# Designing a minibinder for a SUKH-3 domain protein

The target is a SUKH-3 domain containing protein from Massilia.

Target sequence: MTYSDQTLAILHDAGWTEERRVPVEALRERLAAAGFVPHPAALAFLTRFEGLGFTHPSSKYEDGKNTCHFDLDRVIGQVDVDDIDDFSASVGTRLCPVGEINRGNSIVAIGEDGRVFSYYSPFIALQTRTVDEAIAHFLSEGKAIATRAYDGNPLSFA

Starting binder sequence: MSLRELLERADVEIVFNPDGRSFTFYVRIDGILYVYPGKRRKEMRVTRDFILNLLDAVIEEIENE

This is the structural model for those sequences.
């Protein structure tokens, strides 16, 4: 995965480096203790990005800036396990929360199948089809692939 | 459709339910009523950003068809 110069600048300003790793065993333990399922796709993302917050260019806000973060302790406090279980059933993959986007207005969750979703009740959006695309997608404020209103029924994100 | 176009053409209403934990978001566009029941997050505030994000999501949901 090769990041653009703009994406790299944002990553580096937040303290990210290509070599940066958060210990996976600690991440697994923190997620499991909170009742979430720390599947490999979520852990692969979090070992690279957990604990970081980013400010990036935006067309959504008047000052031209948006933020996201992947601080696990913050996101764990914002989402109920029962809601994640319901969303998992609706989208057809086991979800694990990993962060927040849009200045904290949306929860980001990664599916065991590598799809990346955001949730802003009652809307669930498929953001990327693979985990590897996720960070560059968020830092460039990429458009969701599909957005659906969640009502407790199965959803299609073809 | 842009957010500006939505705001010019739509009636929008948010009703906060008596349970204090949920809301219903109503959007009427060109005579069609869209109804979106939602849950309030623990620290949710009804801000300009909250409203704009809901409207953006409605546009995306409608355009996914």
């Amino acid at each position: 995965m090769t990041y653009s110069d703009q994406t790299l600048a944002i990553l580096h300003d937040a303290g990210w480096t290509e070599e940066r790793r958060v210990p996976v065993e600690a991440l697994r333990e923190r997620l499991a203790a909170a009742g979430f399922v720390p599947h490999p796709a979520a852990l692969a993302f979090l070992t690279r990005f957990e604990g970081l917050g980013f400010t990036h260019p935006s067309s959504k806000y008047e000052d031209g800036k948006n933020t996201c973060h992947f601080d696990l302790d913050r996101v764990i406090g914002q989402v109920d396990v029962d809601d994640i279980d319901d969303f998992s059933a609706s989208v057809g993959t086991r979800l694990c929360p990993v962060g927040e986007i849009n200045r904290g207005n949306s929860i980001v969750a990664i599916g065991e199948d590598g799809r990346v979703f955001s949730y802003y009740s009652p809307f669930i959006a498929l953001q990327t089809r693979t985990v590897d695309e996720a960070i560059a997608h968020f830092l460039s404020e990429g458009k969701a692939i599909a957005t659906r209103a969640y009502d407790g029924n199965p959803l299609s994100f073809a | 459709m842009s957010l500006r176009e939505l705001l010019e053409r739509a009636d929008v209403e948010i009703v906060f339910n008596p349970d204090g934990r949920s809301f219903t978001f109503y959007v009427r566009i060109d005579g069609i009523l869209y109804v979106y029941p939602g849950k309030r997050r623990k620290e949710m505030r009804v801000t300009r950003d909250f409203i704009l994000n809901l409207l953006d999501a409605v546009i995306e949901e409608i355009e996914n068809e």

All structures and effects on binding described here are computed predictions, not measurements.

## Round 1

What happens with Y36V/R41A/F50M/N53H? Binder Y36 rests on target P122, F123 and A149, R41 bonds to target E100 and G104, and F50 and N53 both meet target Y120.

Predicted affinity falls, so the starting design remains the parent sequence. The binder can no longer be placed reliably, perhaps because two aromatic contacts and a salt bridge are disturbed together.

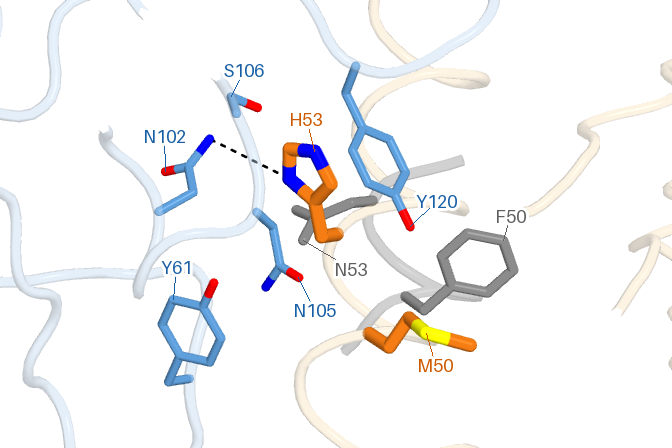
N53H and F50M near target Y61, N105 and Y120, with old side chains gray, new ones orange and target residues blue. Here and below, any dashes link polar atoms that lie close in one sampled model; the text counts only contacts that most of the models share.

## Round 2

Binder F23 grazes target S121 and P122, while V58 and E61 in helix 2 lie against target F123. How does F23H/V58L/E61D fare?

It is predicted to diminish binding and is dropped. No dependable model of the complex emerges to show which mutation is responsible.

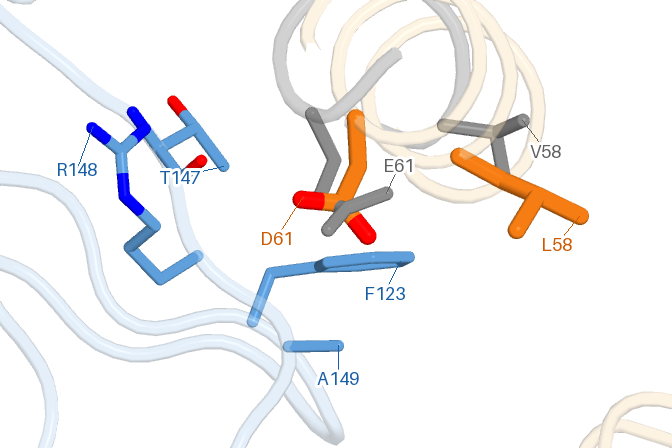
E61D and V58L beside target F123, T147, R148 and A149.

## Round 3

What about F23Y/E43S/N64M? Binder F23 skims target S121, E43 hydrogen-bonds to target Q78, and N64 meets target R148 and the T147 backbone.

Predicted affinity is essentially unchanged, and the parent sequence stays. Y23 bonds to the target S121 backbone, S43 still reaches Q78, and M64 exchanges its hydrogen bond for contact with target A146. Gains and losses may cancel.

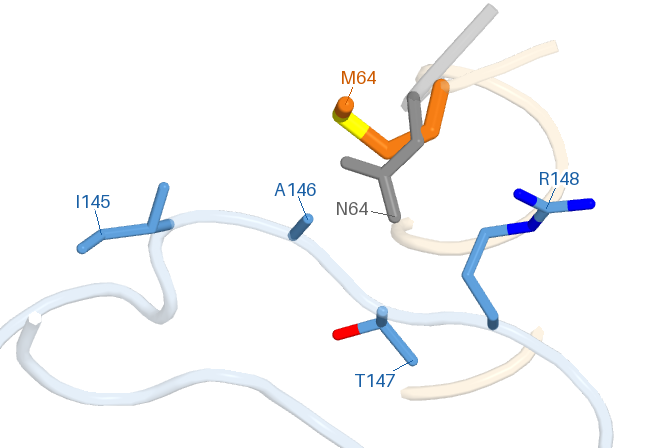
N64M alongside target I145 through R148.

## Round 4

Binder K39 and K42 form salt bridges with target D83 and D80, and L54 nestles against target Y120 and F123. What follows from K39H/K42N/L54I?

Predicted affinity is lower, and the binder's placement becomes uncertain. Removing two positive charges opposite acidic residues is a plausible cause, though the branching of I54 could also matter.

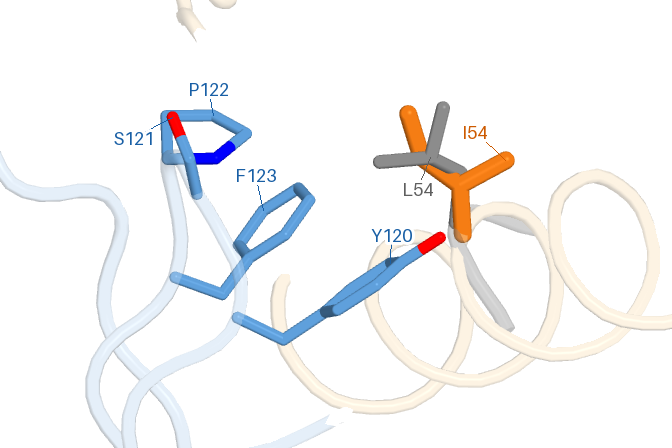
L54I next to target Y120 through F123.

## Round 5

Where does R41L/D49P/N53T lead? Binder R41 pairs with target E100, D49 touches target Y61, and N53 meets target N105 and Y120.

Predicted affinity falls, leaving no trustworthy pose. Leucine cannot form the salt bridge and proline may disturb helix 2, but neither is tested alone.

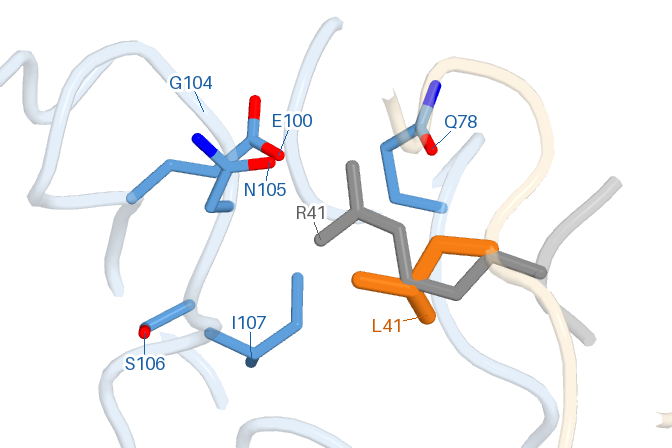
R41L among target Q78, E100, G104 and I107.

## Round 6

Binder A57, in helix 2, sits against target F123. What does A57N do by itself?

Predicted affinity rises sharply, and this becomes the parent sequence. N57 keeps the F123 contact, while binder R48 loses its salt bridge to target E62 and D49 its packing against target Y61. The larger, polar side chain may fit this spot better, but the contacts do not explain so large a gain.

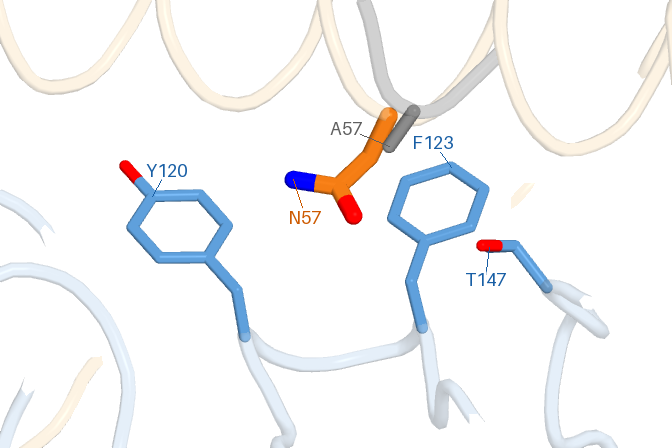
A57N with target Y120, F123 and T147.

## Round 7

Binder V58 touches target F123, and E61 spans target F123, T147, R148 and A149. What comes of trimming both with V58A/E61A?

The pair is predicted to boost binding and is carried forward. Both alanines still reach F123, and A61 retains T147. Small, helix-favoring side chains may let helix 2 settle more comfortably on the aromatic ring, although the two contributions cannot be separated.

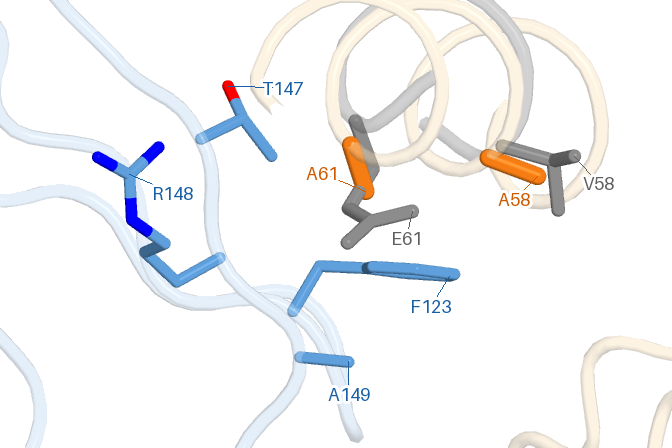
E61A and V58A facing target F123 and T147 through A149.

## Round 8

How does the design respond to R40S/R41I/D49M/N64T? Binder R40 has no stable partner, R41 now only brushes target Q78, and D49 and N64 hydrogen-bond to target N105 and T147, respectively.

Predicted affinity falls steeply. Yet I41 finds target Y119, M49 finds target Y61, and T64 adds bonds to target R148. Losing two loop arginines near an acidic surface may outweigh these new contacts.

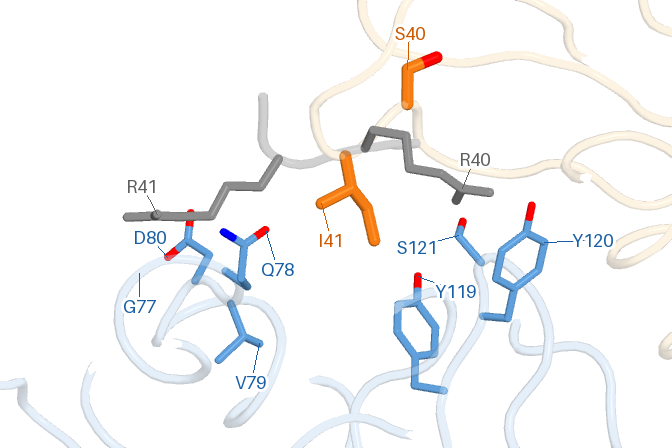
R41I and R40S near target Q78, D80 and Y119.

## Round 9

Binder R40 and R41 make little contact in this parent sequence, and A61 touches target F123 and T147. What should we expect of R40N/R41S/A61E?

Predicted affinity is much lower. Neither new loop residue holds the target, while E61 regains target R148 and A149. All three mutations make the binder more negative, which may suit this site poorly.

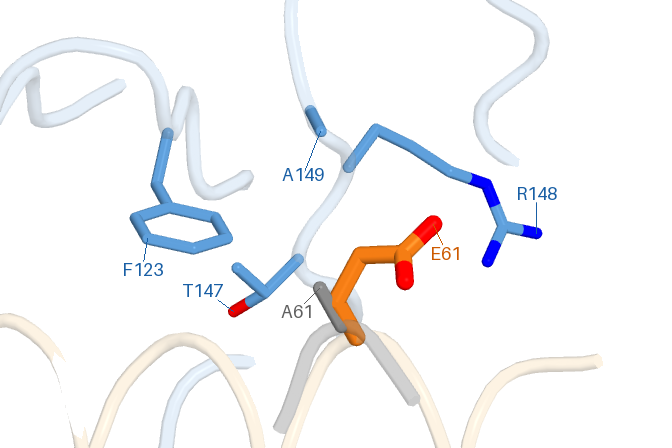
A61E opposite target F123, T147, R148 and A149.

## Round 10

What of R41W/K42R/L54M/A61K? Binder R41 and K42 lightly touch target Q78 and G77, L54 lies on target Y120, and A61 on target F123 and T147.

The set is predicted to diminish binding greatly, and no reliable complex results. Crowding at position 61 would agree with rounds 7 and 9, but the other mutations are equally suspect.

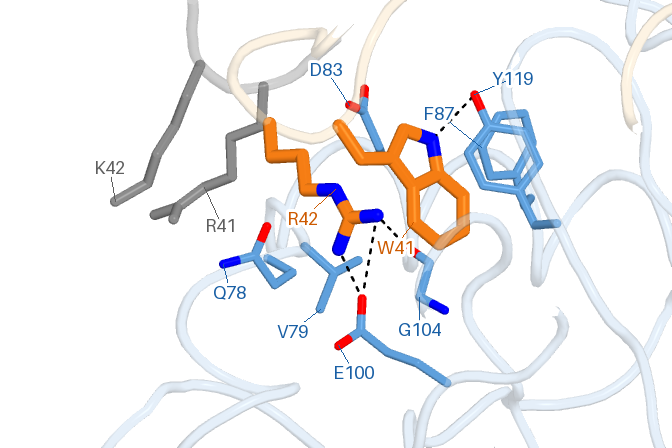
R41W and K42R around target Q78, D83, E100 and Y119.

## Round 11

Binder R21, T24 and M44 have no lasting target contact, and P37 just reaches target P122. Does R21I/T24V/P37K/M44Q make a difference?

Predicted affinity is higher, and all four join the parent sequence. K37 grazes target P122 and Y150, Q44 grazes target N105 and Y120, and binder E60 loses its hydrogen bond to target T147. These contacts explain little, so the benefit may lie in the binder's own fold; valine, for instance, suits a strand position like 24.

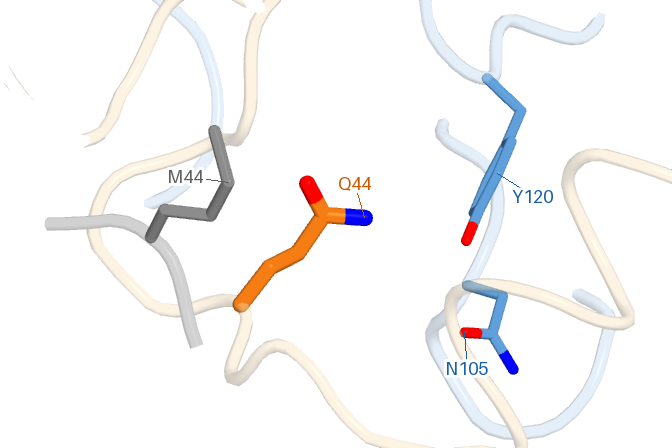
M44Q near target N105 and Y120, with the old binder superimposed on the new pose.

## Round 12

What does Y36F/E43S/E60N bring? Binder Y36 covers target P122, F123 and A149, E43 touches target Q78, and E60 touches target T147.

Predicted affinity holds about level, and the parent sequence is retained. All three keep their partners, suggesting that the ring at position 36 matters more than its hydroxyl. Binder K39 loses its salt bridge to target D83, possibly offset by one between binder R48 and target E62.

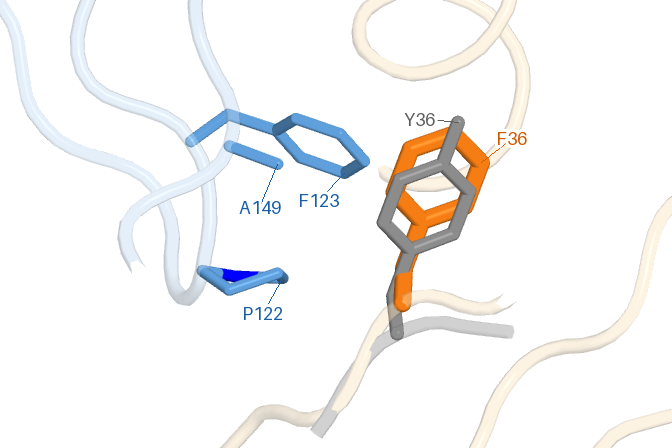
Y36F against target P122, F123 and A149.

## Round 13

Binder S2 skims target S59 and K60, K39 bonds to target D83 and S121, and A58 meets target F123. Which way does S2F/K39Q/A58L go?

Predicted affinity falls a long way. F2 finds no stable partner, Q39 keeps only the backbone bond to S121, and L58 stays on F123 while binder N57 loses a contact with target Y120. The missing charge and a bulkier residue 58 may both contribute.

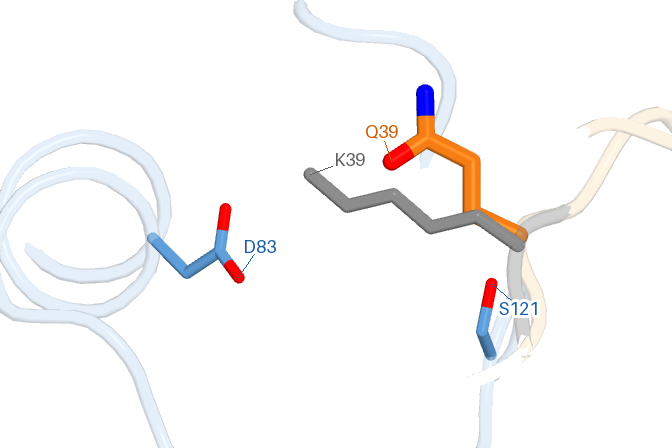
K39Q with target D83 and S121.

## Round 14

What if two small residues gain rings, as in S2H/G38F? Binder S2 is at the fringe of target S59 and K60, and G38, in strand 3, at that of target S121 and P122.

This is predicted to diminish binding severely. H2 holds nothing steadily, whereas F38 contacts target Y120 through F123. Binder K39 loses its backbone bond to S121 and N57 its contact with Y120, so the phenyl ring may wedge the surfaces apart.

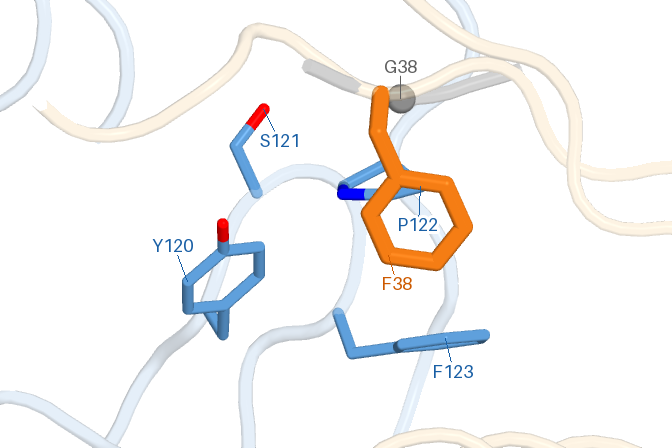
G38F beside target Y120, S121, P122 and F123.

## Round 15

Binder F23 makes slight contact with target S121, as does K37 with target P122 and Y150. How does F23R/K37L compare?

Its predicted affinity is far lower, even though R23 bonds to the S121 backbone and L37 still grazes P122. The contacts offer no clear cause; replacing a strand phenylalanine with a charged residue might unsettle the binder's fold.

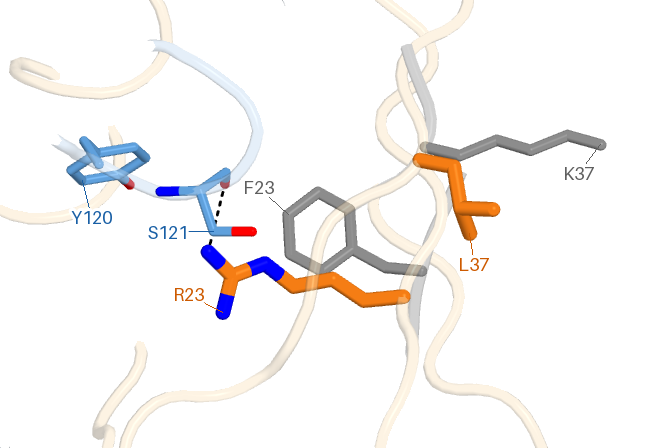
K37L and F23R near target Y120 and S121.

## Round 16

What results from S2V/E43S/D56E? Binder S2 brushes target S59 and K60, E43 leans on target Q78, and D56 forms a salt bridge with target K60.

Predicted affinity rises, giving a new parent sequence. V2 pairs backbone to backbone with S59 and touches target E62, S43 hydrogen-bonds to Q78, and the longer E56 lies along K60 while keeping the bridge. Since E43S also appears in two neutral rounds, the other mutations seem likelier contributors, though neither is isolated.

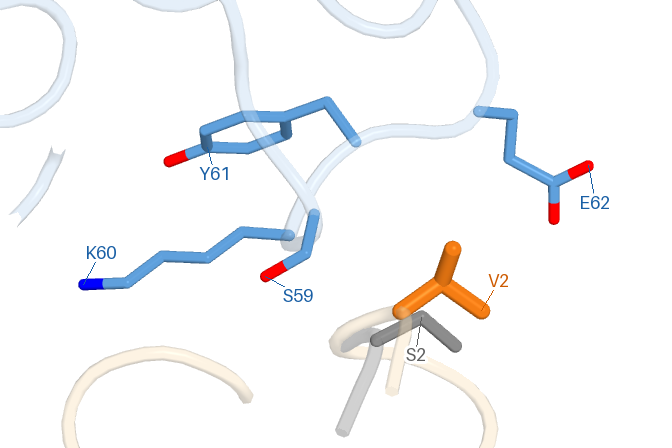
S2V alongside target S59, K60, Y61 and E62.

## Round 17

Binder R41 now bridges to target E100, hydrogen-bonds to target Q78 and the G104 backbone, and rests on target I107. What is the effect of R41Y alone?

Predicted affinity is lower, so arginine stays. Y41 trades that network for contact with target Y119, probably because a neutral ring cannot match arginine's charge and multiple hydrogen-bond donors.

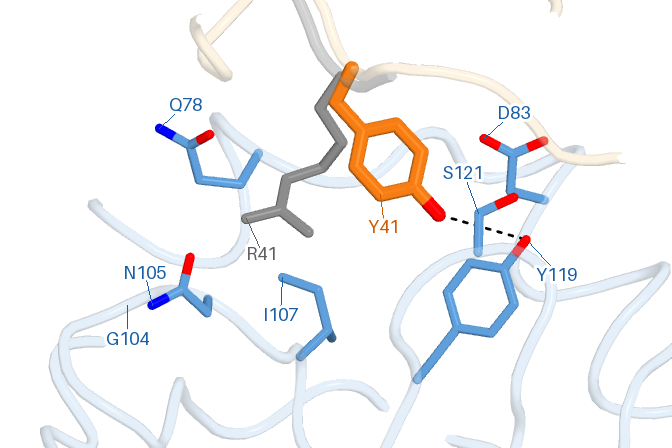
R41Y among target Q78, G104, I107 and Y119.

## What this target wants from a binder

The best design comes from round 16 and carries S2V/R21I/T24V/P37K/E43S/M44Q/D56E/A57N/V58A/E61A. Its predicted affinity is far higher than the starting design's, and its interface is modelled with confidence.

Final binder sequence: MVLRELLERADVEIVFNPDGISFVFYVRIDGILYVYKGKRRKSQRVTRDFILNLLENAIEAIENE

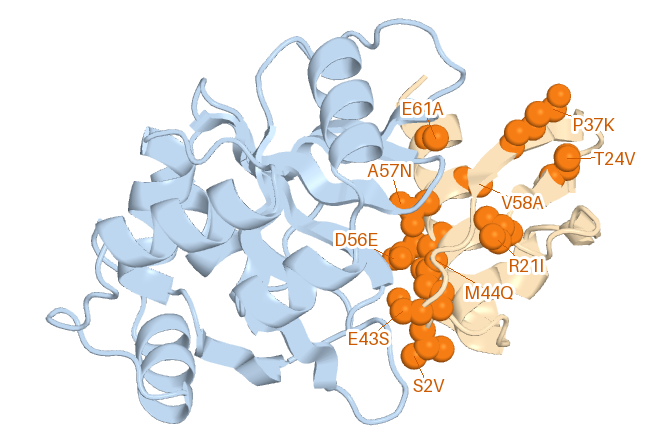
The final complex, with the target pale blue, the binder pale orange and side chains that differ from the start as orange spheres.

The predictions favor a close fit around target Y120, P122 and F123. The binder supplies an aromatic ring at 36, hydrophobic F50 and L54, polar N53, and small residues at 58 and 61. Asparagine at 57 gives the one large gain traceable to a single mutation.

Around this center, they favor complementary charges: binder K39 opposite target D83, R41 opposite target E100, and E56 opposite target K60. Binder V2 and L3 add backbone bonds to target S59 and K60, while E60 and N64 bond to target T147.

They disfavor replacing binder R41, since every variant that does so has lower predicted affinity. Combined mutations also argue against removing the charge at 39 or adding bulk at 38, 58 or 61. Extra contacts are no guarantee, as several designs gain them while predicted binding weakens.